# A nanobody against a Cro/Cl family regulator from Asticcacaulis

A tyrosine on one helix of the target, a Cro/Cl family transcriptional regulator from Asticcacaulis, offered its aromatic ring to the CDR3 loop of a nanobody (VHH). The structures and binding outcomes described here were all computed, with no measured affinities behind them.

Target sequence: MAYDETTPNPVDLHVGLRVRARRKSLGLSQDALAKSIGLTFQQVQKYERGANRISASMLWAIGKALDVPVVYFFSGYAEGDAQVFGEPSAEQSIGSFLTSAEGQELAASFPRIRGPRQRRKILELVKAMAEDAE

Starting nanobody: QVQLVESGGGLVQAGASLRLSCAASGSISIDPNSAMGWYRQAPGKQRELVAAIILYNDETNYADSVKGRFTISRDRAKNMVYLQMNSLKPEDTAVYYCNFELVLGGILFNSWGQGTQVTVSS

Co-folded model of the target and the binder:
């Protein structure tokens, strides 16, 4: 590990960009975020630029303030690998589905089906239709 | 169901421009917690965020290394996101990936494209 205070760690740079992205998406100033987590706006500015390391407890507080899970701040950095020719993994297919409008509608509706037998019948139908299509 | 298809990569000389496109096929939700963006990965390096755009309010964010040279934009009607890359440098050589992300119920979901190669020769 070759950490150097004069050269920001690539992870800290990435996390800082993610904090900035989410803060801006919520329309919050650096000062507003700082106040919500007990810091000055200068401290938030340094975090966003990757100039200061963010402790785990502080990152948790930032996630709460910005209404995102902690994993949000690391997404894209060490996530995924170069795609090889061919279909994505089952996990990638689930992700693509759940980010779609149809996936979200199903995810919101399916748990509201009251009976476990009803849910099982629907699952069996979906599986049967998926087999017929492929 | 949602697929992301990148295009516009290629081999260019230093100082040139390229425009990358990302088309989202299928039904894509425009949610206050959704975003699209571009990441890149050079050989032997970690994948890094280049630029992002929040689909709800069009706010943008850029890595410092590309700020002023790259511009992310979108076409609302077509579910298209673009990355205009000007004043390209050999350091910009990488595979560029389109990403769609959504935070729902406190969980982060992602869709990734297969990537498009950008090579900048000196």
């Amino acid at each position: 590990m070759a950490y150097d205070e004069t050269t920001p760690n690539p992870v800290d740079l990435h996390v800082g960009l993610r904090v900035r992205a989410r803060r801006k998406s919520l329309g919050l100033s650096q000062d507003a975020l700082a106040k919500s987590i007990g810091l000055t706006f200068q401290q938030v500015q340094k975090y966003e630029r990757g100039a200061n390391r963010i402790s785990a407890s502080m990152l948790w507080a930032i996630g709460k303030a910005l209404d995102v899970p902690v994993v949000y701040f690391f997404s894209g950095y060490a996530e995924g690998d170069a795609q090889v020719f061919g279909e994505p993994s089952a996990e990638q297919s689930i992700g693509s589905f759940l980010t779609s409008a149809e996936g979200q509608e199903l995810a919101a509706s399916f748990p509201r089906i009251r009976g476990p037998r009803q849910r099982r019948k629907i699952l069996e139908l979906v599986k049967a239709m998926a087999e017929d299509a492929e | 169901q949602v697929q992301l298809v990148e295009s516009g990569g290629g081999l260019v000389q230093a100082g040139a421009s390229l425009r990358l496109s990302c088309a989202a096929s299928g039904s894509i939700s425009i949610d206050p917690n959704s975003a699209m963006g571009w990441y890149r990965q050079a050989p032997g390096k970690q994948r890094e965020l280049v630029a992002a755009i929040i689909l709800y309010n069009d706010e943008t964010n850029y890595a410092d290394s590309v700020k002023g040279r790259f511009t992310i934009s979108r076409d609302r009607a077509k579910n298209m996101v673009y990355l205009q890359m000007n004043s390209l440098k050999p350091e910009d050589t990488a595979v560029y990936y389109c990403n769609f992300e959504l935070v729902l119920g406190g969980i982060l979901f992602n869709s990734w494209g297969q990537g498009t190669q950008v090579t900048v020769s000196s």

Numbering runs sequentially along each chain, without an antibody scheme. At the start, the binder's Val103 and Leu108 packed on that tyrosine, target Tyr72, while its Glu101 formed a salt bridge with target Arg18. CDR2 lay along the target helix carrying Arg20, Ala21, Lys24 and Ser25. CDR1 reached target Arg22 and Gln104, and the framework met the target loop around Gly76. Each round made substitutions in the running best and was compared with it.

## 1. Leu102 to Lys

Changing CDR3 Leu102 to Lys left predicted binding essentially unchanged. The leucine had packed on target Thr99 and Gln104, whereas the lysine only grazed Gln104. New hydrogen bonds elsewhere, including one from binder Glu101 to target Tyr72, may have offset the lost packing. The starting design remained the running best.

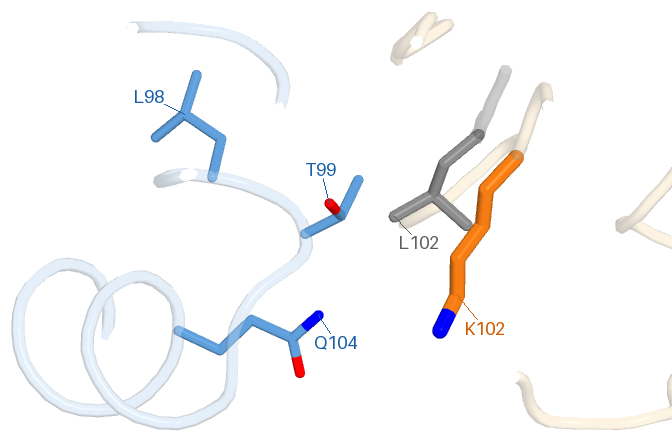
Leu102 to Lys near target Leu98, Thr99 and Gln104, with the old side chain gray, the new one orange and target residues blue. Throughout, dashed lines are the polar contacts of just the one model drawn; a bond that most other predictions lack is treated as absent in the text.

## 2. Asn61 to Tyr and Asn110 to Val

With Asn61 to Tyr in CDR2 and Asn110 to Val in CDR3, the design ranked worse. Asn61 had hydrogen-bonded to the backbone of target Leu17 and packed on Arg20 and Ala21. Tyrosine kept that packing, reached Lys24 and bonded to the Ala21 backbone instead, but neighboring binder Thr60 lost its backbone bond to target Lys24. Valine, lacking a polar side chain, could not keep Asn110's hydrogen bond to target Ser75. Either substitution could have been responsible.

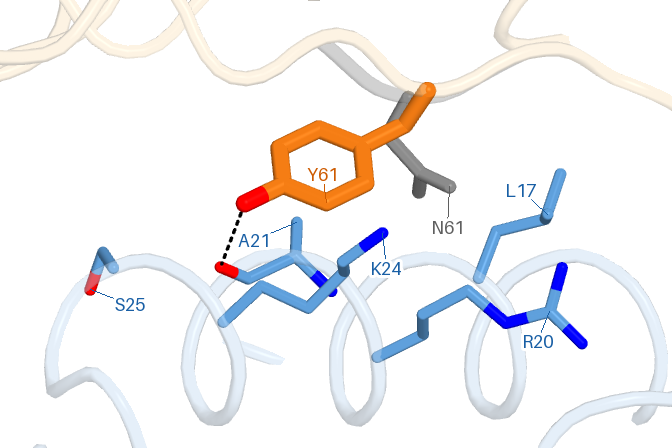
Asn61 to Tyr beside target Leu17, Arg20, Ala21 and Lys24.

## 3. Asn61 to Gln and Asn110 to Lys

Replacing Asn61 with Gln and Asn110 with Lys greatly reduced predicted binding. The model could not place this binder reliably, so no new contacts could be read. Both replacements were longer than asparagine and may have fitted poorly against target Leu17 and Ser75, respectively.

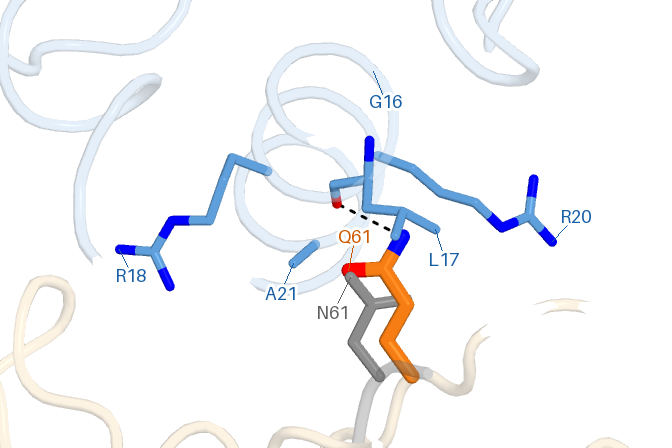
Asn61 to Gln near target Leu17, Arg18, Arg20 and Ala21.

## 4. Asn61 to Ala and Glu101 to Gln

The combination of Asn61 to Ala and CDR3 Glu101 to Gln underperformed in silico, and its pose was uncertain. Alanine removed the amide that had bonded to target Leu17, while glutamine removed the charge that had paired with target Arg18. Losing that salt bridge was a plausible cost, though it was not tested separately.

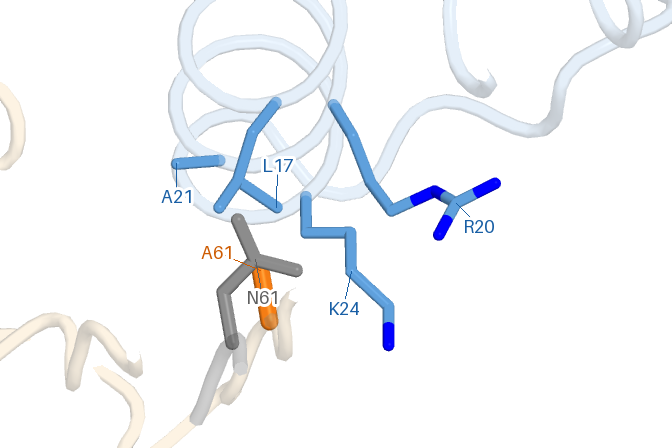
Asn61 to Ala near target Leu17, Arg20, Ala21 and Lys24.

## 5. Val103 to Asp and Asn110 to Gln

Two CDR3 substitutions, Val103 to Asp and Asn110 to Gln, made the design rank far worse. No dependable binding arrangement emerged. Val103 had rested on target Tyr72, where a carboxylate would probably pay heavily for shedding its water. Glutamine also lengthened the side chain that had bonded to target Ser75.

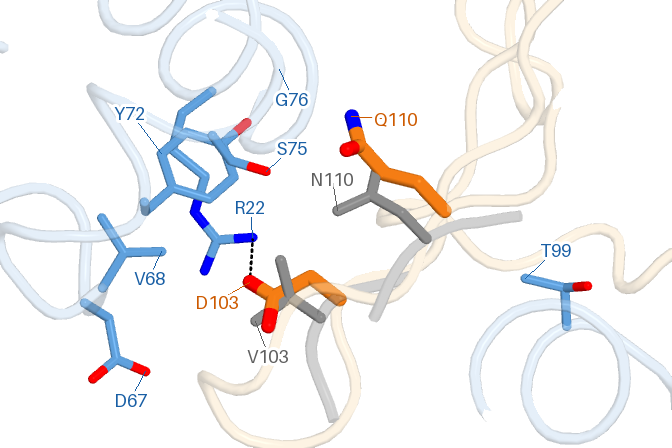
Val103 to Asp and Asn110 to Gln, with target Val68, Tyr72, Ser75 and Thr99.

## 6. Leu104 to Pro and Ser111 to Ala

Predicted binding was reduced by Leu104 to Pro together with Ser111 to Ala, both in CDR3. Binder Leu104 had only brushed target Gln104, and proline made no lasting contact. Alanine gave up Ser111's hydrogen bond to target Thr99. Binder Ser29 and Leu102 also lost hold of target Gln104, perhaps because proline's restricted backbone reshaped the loop.

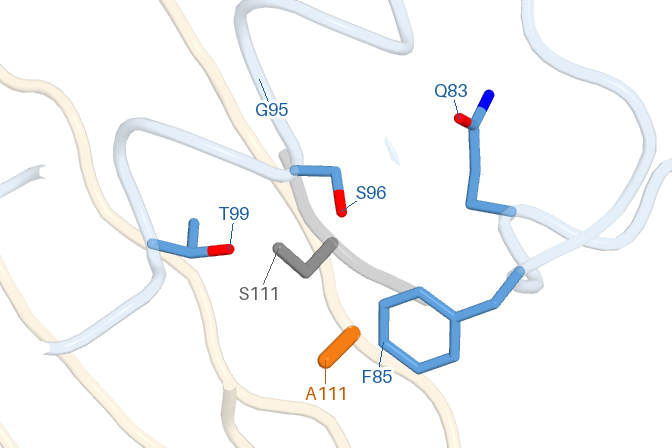
Ser111 to Ala near target Gln83, Ser96 and Thr99.

## 7. Ile54 to Lys

On its own, Ile54 to Lys in CDR2 ranked worse. Isoleucine had packed on target Ser25, but the lysine variant could not be positioned with confidence. A long, positive side chain may have been unwelcome against a helix already rich in arginine and lysine.

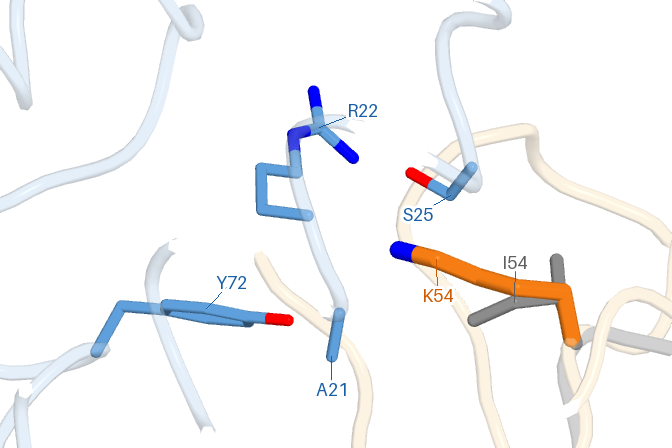
Ile54 to Lys, with the variant laid onto the earlier design's pose, near target Ala21, Arg22 and Ser25.

## 8. Ile54 to Ser

Changing Ile54 to Ser improved predicted binding. Serine still packed on target Ser25, and contacts appeared around it: the backbone of binder Pro32 bonded to target Arg22, binder Leu49 packed on target Leu17, and binder Glu59 on target Lys24. Taken with the lysine result, this suggested that a small, uncharged residue let the binder settle more snugly against the helix. This design became the running best.

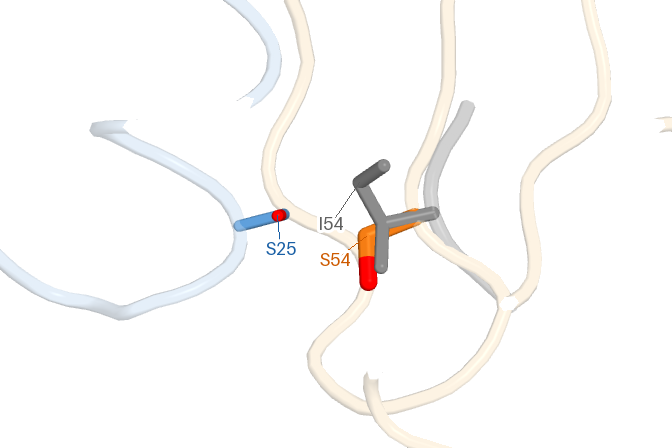
Ile54 to Ser against target Ser25.

## 9. Ser29 to Asp and Thr60 to Tyr

A design carrying Ser29 to Asp in CDR1 and Thr60 to Tyr in CDR2 underperformed the running best in silico. Aspartate lost the serine's hydrogen bond to target Gln104, and nearby binder Ser27 stopped packing on target Ala101. Tyr60 kept the backbone bond to target Lys24, but its ring added no contact. The visible losses lay near CDR1, although the tyrosine could not be cleared of blame.

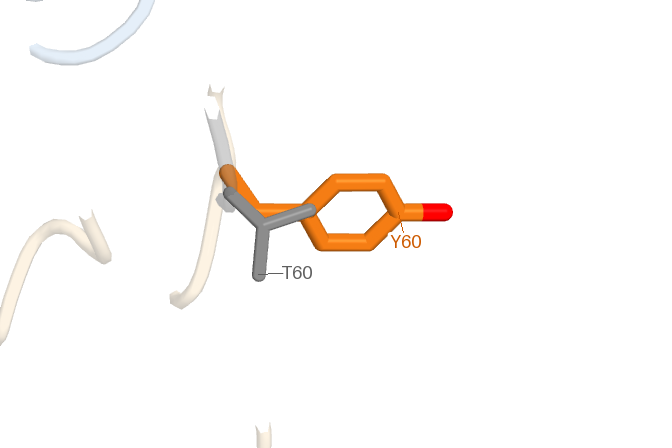
Thr60 to Tyr, with no target residue close enough to be drawn.

## 10. Pro32 to Lys and Asn61 to Ser

Pro32 to Lys in CDR1, paired with Asn61 to Ser, ranked better. Lysine preserved the backbone bond to target Arg22 and added packing on Leu26, presumably through its hydrocarbon stem. Serine kept the packing on target Arg20 and Ala21 but dropped the asparagine's hydrogen bonds to Leu17 and Arg20. Binder Asp64 also lost its salt bridge with target Arg20, while binder Leu108 gained contact with target Ser75. Those polar links were evidently dispensable here. Both substitutions joined the running best, with the credit undivided.

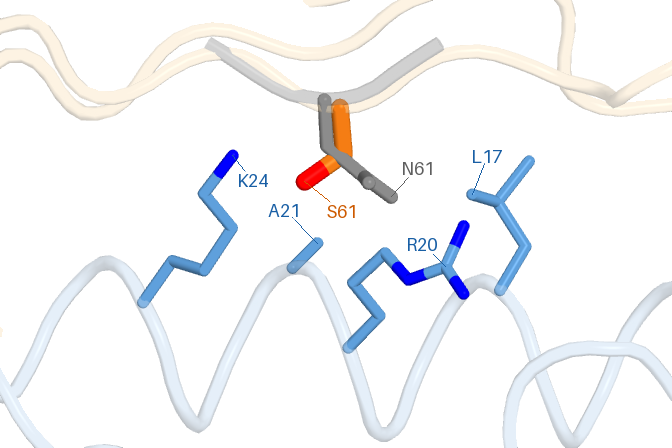
Asn61 to Ser beside target Leu17, Arg20, Ala21 and Lys24.

## 11. Leu102 to Arg and Leu108 to Ile

In CDR3, Leu102 to Arg with Leu108 to Ile outperformed the running best in silico. Arginine traded packing on target Thr99 and Gln104 for a hydrogen bond to Gln104, which the lysine of round 1 had not made. Isoleucine retained target Tyr72 and Ser75 and added Pro69, so its earlier branching may have suited that surface. Although binder Ser111 lost its bond to target Thr99, the pair gave a net gain and both were carried forward.

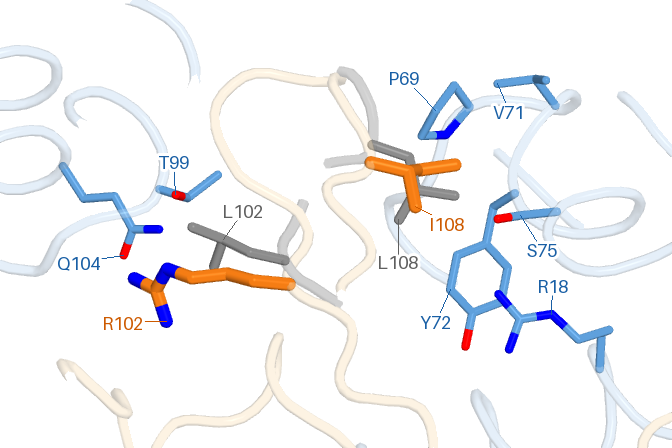
Leu102 to Arg and Leu108 to Ile, with target Pro69, Tyr72, Ser75, Thr99 and Gln104.

## 12. Arg102 to Asp and Ile108 to Trp

Predicted binding fell sharply with Arg102 to Asp and Ile108 to Trp. The short, acidic side chain lost the bond to target Gln104 and found no stable partner. Tryptophan packed on target Val68, Pro69 and Tyr72 but left Ser75. Binder Glu101 and Val103 both lost their contacts with target Tyr72, suggesting that the bulky ring may have displaced its neighbors.

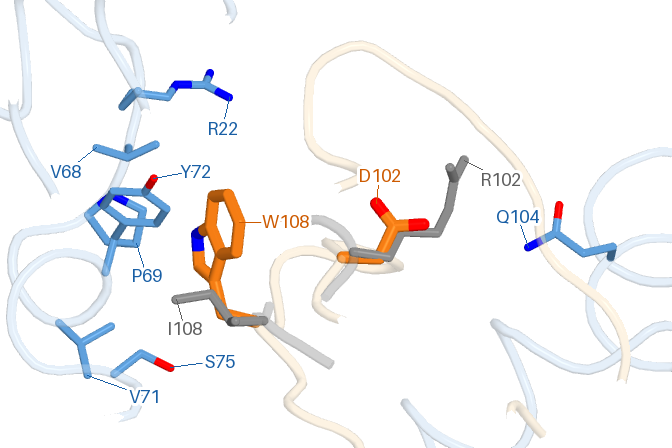
Arg102 to Asp and Ile108 to Trp, with target Val68, Pro69, Tyr72, Ser75 and Gln104.

## 13. Ile108 to Tyr and Phe109 to Ile

The CDR3 pair Ile108 to Tyr and Phe109 to Ile ranked worse. Tyrosine hydrogen-bonded to target Arg18 and Ser75 and stayed on Tyr72, but gave up Pro69. Position 109 moved from target Leu98 and Thr99 to Gly95, and binder Ser29 and Arg102 both lost their bonds to target Gln104. The new hydrogen bonds apparently did not repay these losses.

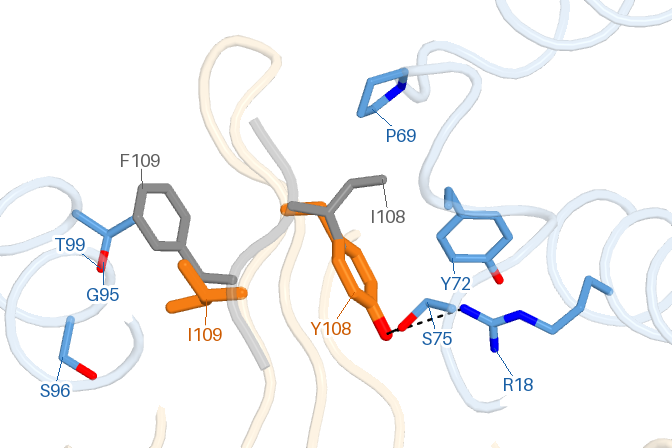
Ile108 to Tyr and Phe109 to Ile, with target Arg18, Pro69, Tyr72, Ser75, Gly95 and Thr99.

## 14. Ser29 to Met and Ile108 to Ala

Substituting Met for Ser29 and Ala for Ile108 reduced predicted binding. Methionine packed on target Gln104 in place of the serine's hydrogen bond. Alanine still touched target Tyr72 but seemed too small to cover Pro69 and Ser75. Binder Lys32 also came off target Leu26.

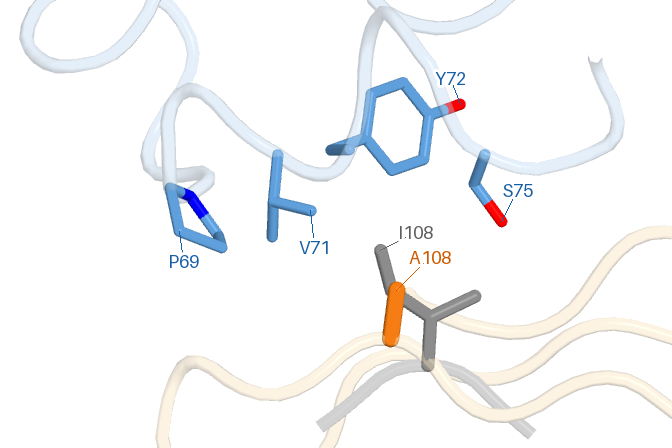
Ile108 to Ala near target Pro69, Tyr72 and Ser75.

## 15. Tyr56 to Asp and Ile108 to Glu

With Tyr56 to Asp in CDR2 and Ile108 to Glu, the binder underperformed in silico. Tyr56's faint contact with target Ser25 vanished, as did binder Asn57's packing there. Glutamate formed a salt bridge with target Arg18, bonded to Ser75 and packed on Tyr72, but left Pro69. The cost of partly burying a charge may have cancelled those attractive-looking gains.

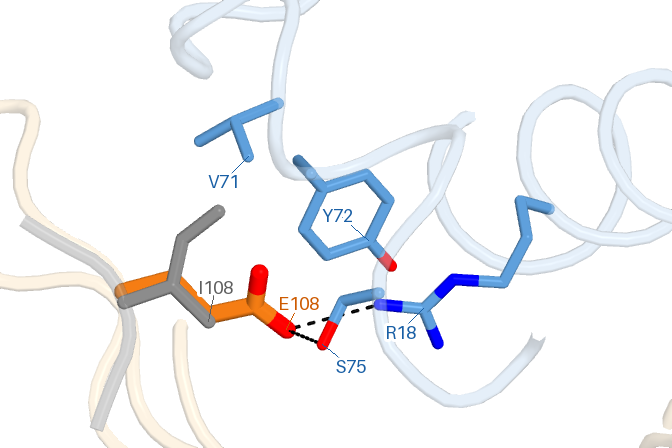
Ile108 to Glu, with the old binder laid onto the new pose, near target Arg18, Tyr72 and Ser75.

## 16. Ser29 to Ala and Phe109 to Ile

Ser29 to Ala with Phe109 to Ile ranked about level with the running best and was not kept. Alanine lost the hydrogen bond to target Gln104, and isoleucine held target Thr99 while releasing Leu98. Neither lost contact therefore appeared essential. This also made Tyr108 the likelier liability in round 13, which shared the Phe109 substitution.

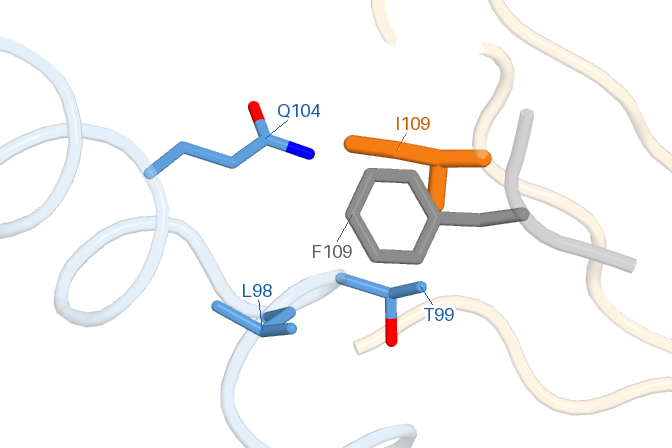
Phe109 to Ile near target Leu98, Thr99 and Gln104.

## The final design

The overall best came from round 11 and carried Pro32 to Lys, Ile54 to Ser, Asn61 to Ser, Leu102 to Arg and Leu108 to Ile. It ranked far better than the start, and its interface was predicted with confidence.

Final nanobody: QVQLVESGGGLVQAGASLRLSCAASGSISIDKNSAMGWYRQAPGKQRELVAAISLYNDETSYADSVKGRFTISRDRAKNMVYLQMNSLKPEDTAVYYCNFERVLGGIIFNSWGQGTQVTVSS

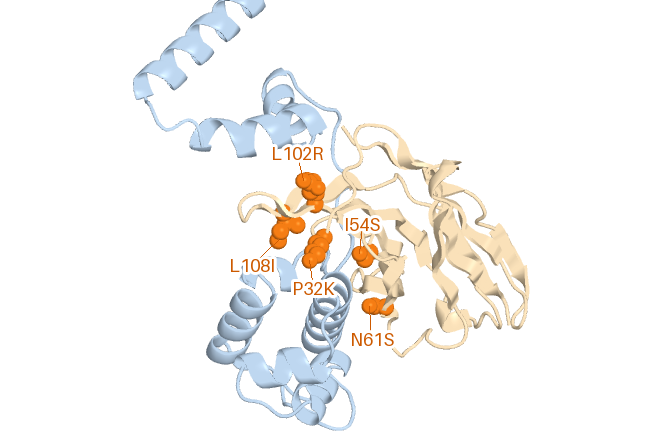
The whole final complex, with the target pale blue, the binder pale orange and side chains that differ from the start as orange spheres.

## What the predictions favored

Around target Tyr72, the predictions favored branched, nonpolar side chains: valine at binder position 103 and isoleucine at 108, which also covered target Pro69. Designs with an acid at either position, or an aromatic ring or alanine at 108, ranked worse, though each carried a second substitution. With the same caveat, they favored keeping binder Glu101 for target Arg18 and binder Asn110 for target Ser75.

Along the target helix from Arg20 to Leu26, the clearest preference was for a small, neutral serine at binder position 54, where lysine was unfavorable. Binder Ser61 and Lys32 helped as a pair. Facing target Gln104, the best design had arginine at position 102, while aspartate there belonged to a much poorer one. Binder positions 29 and 109 tolerated alanine and isoleucine together.

Overall, the predictions favored side chains that fitted without disturbing their neighbors, and argued against bulky or charged replacements that won a local contact while the surrounding interface loosened.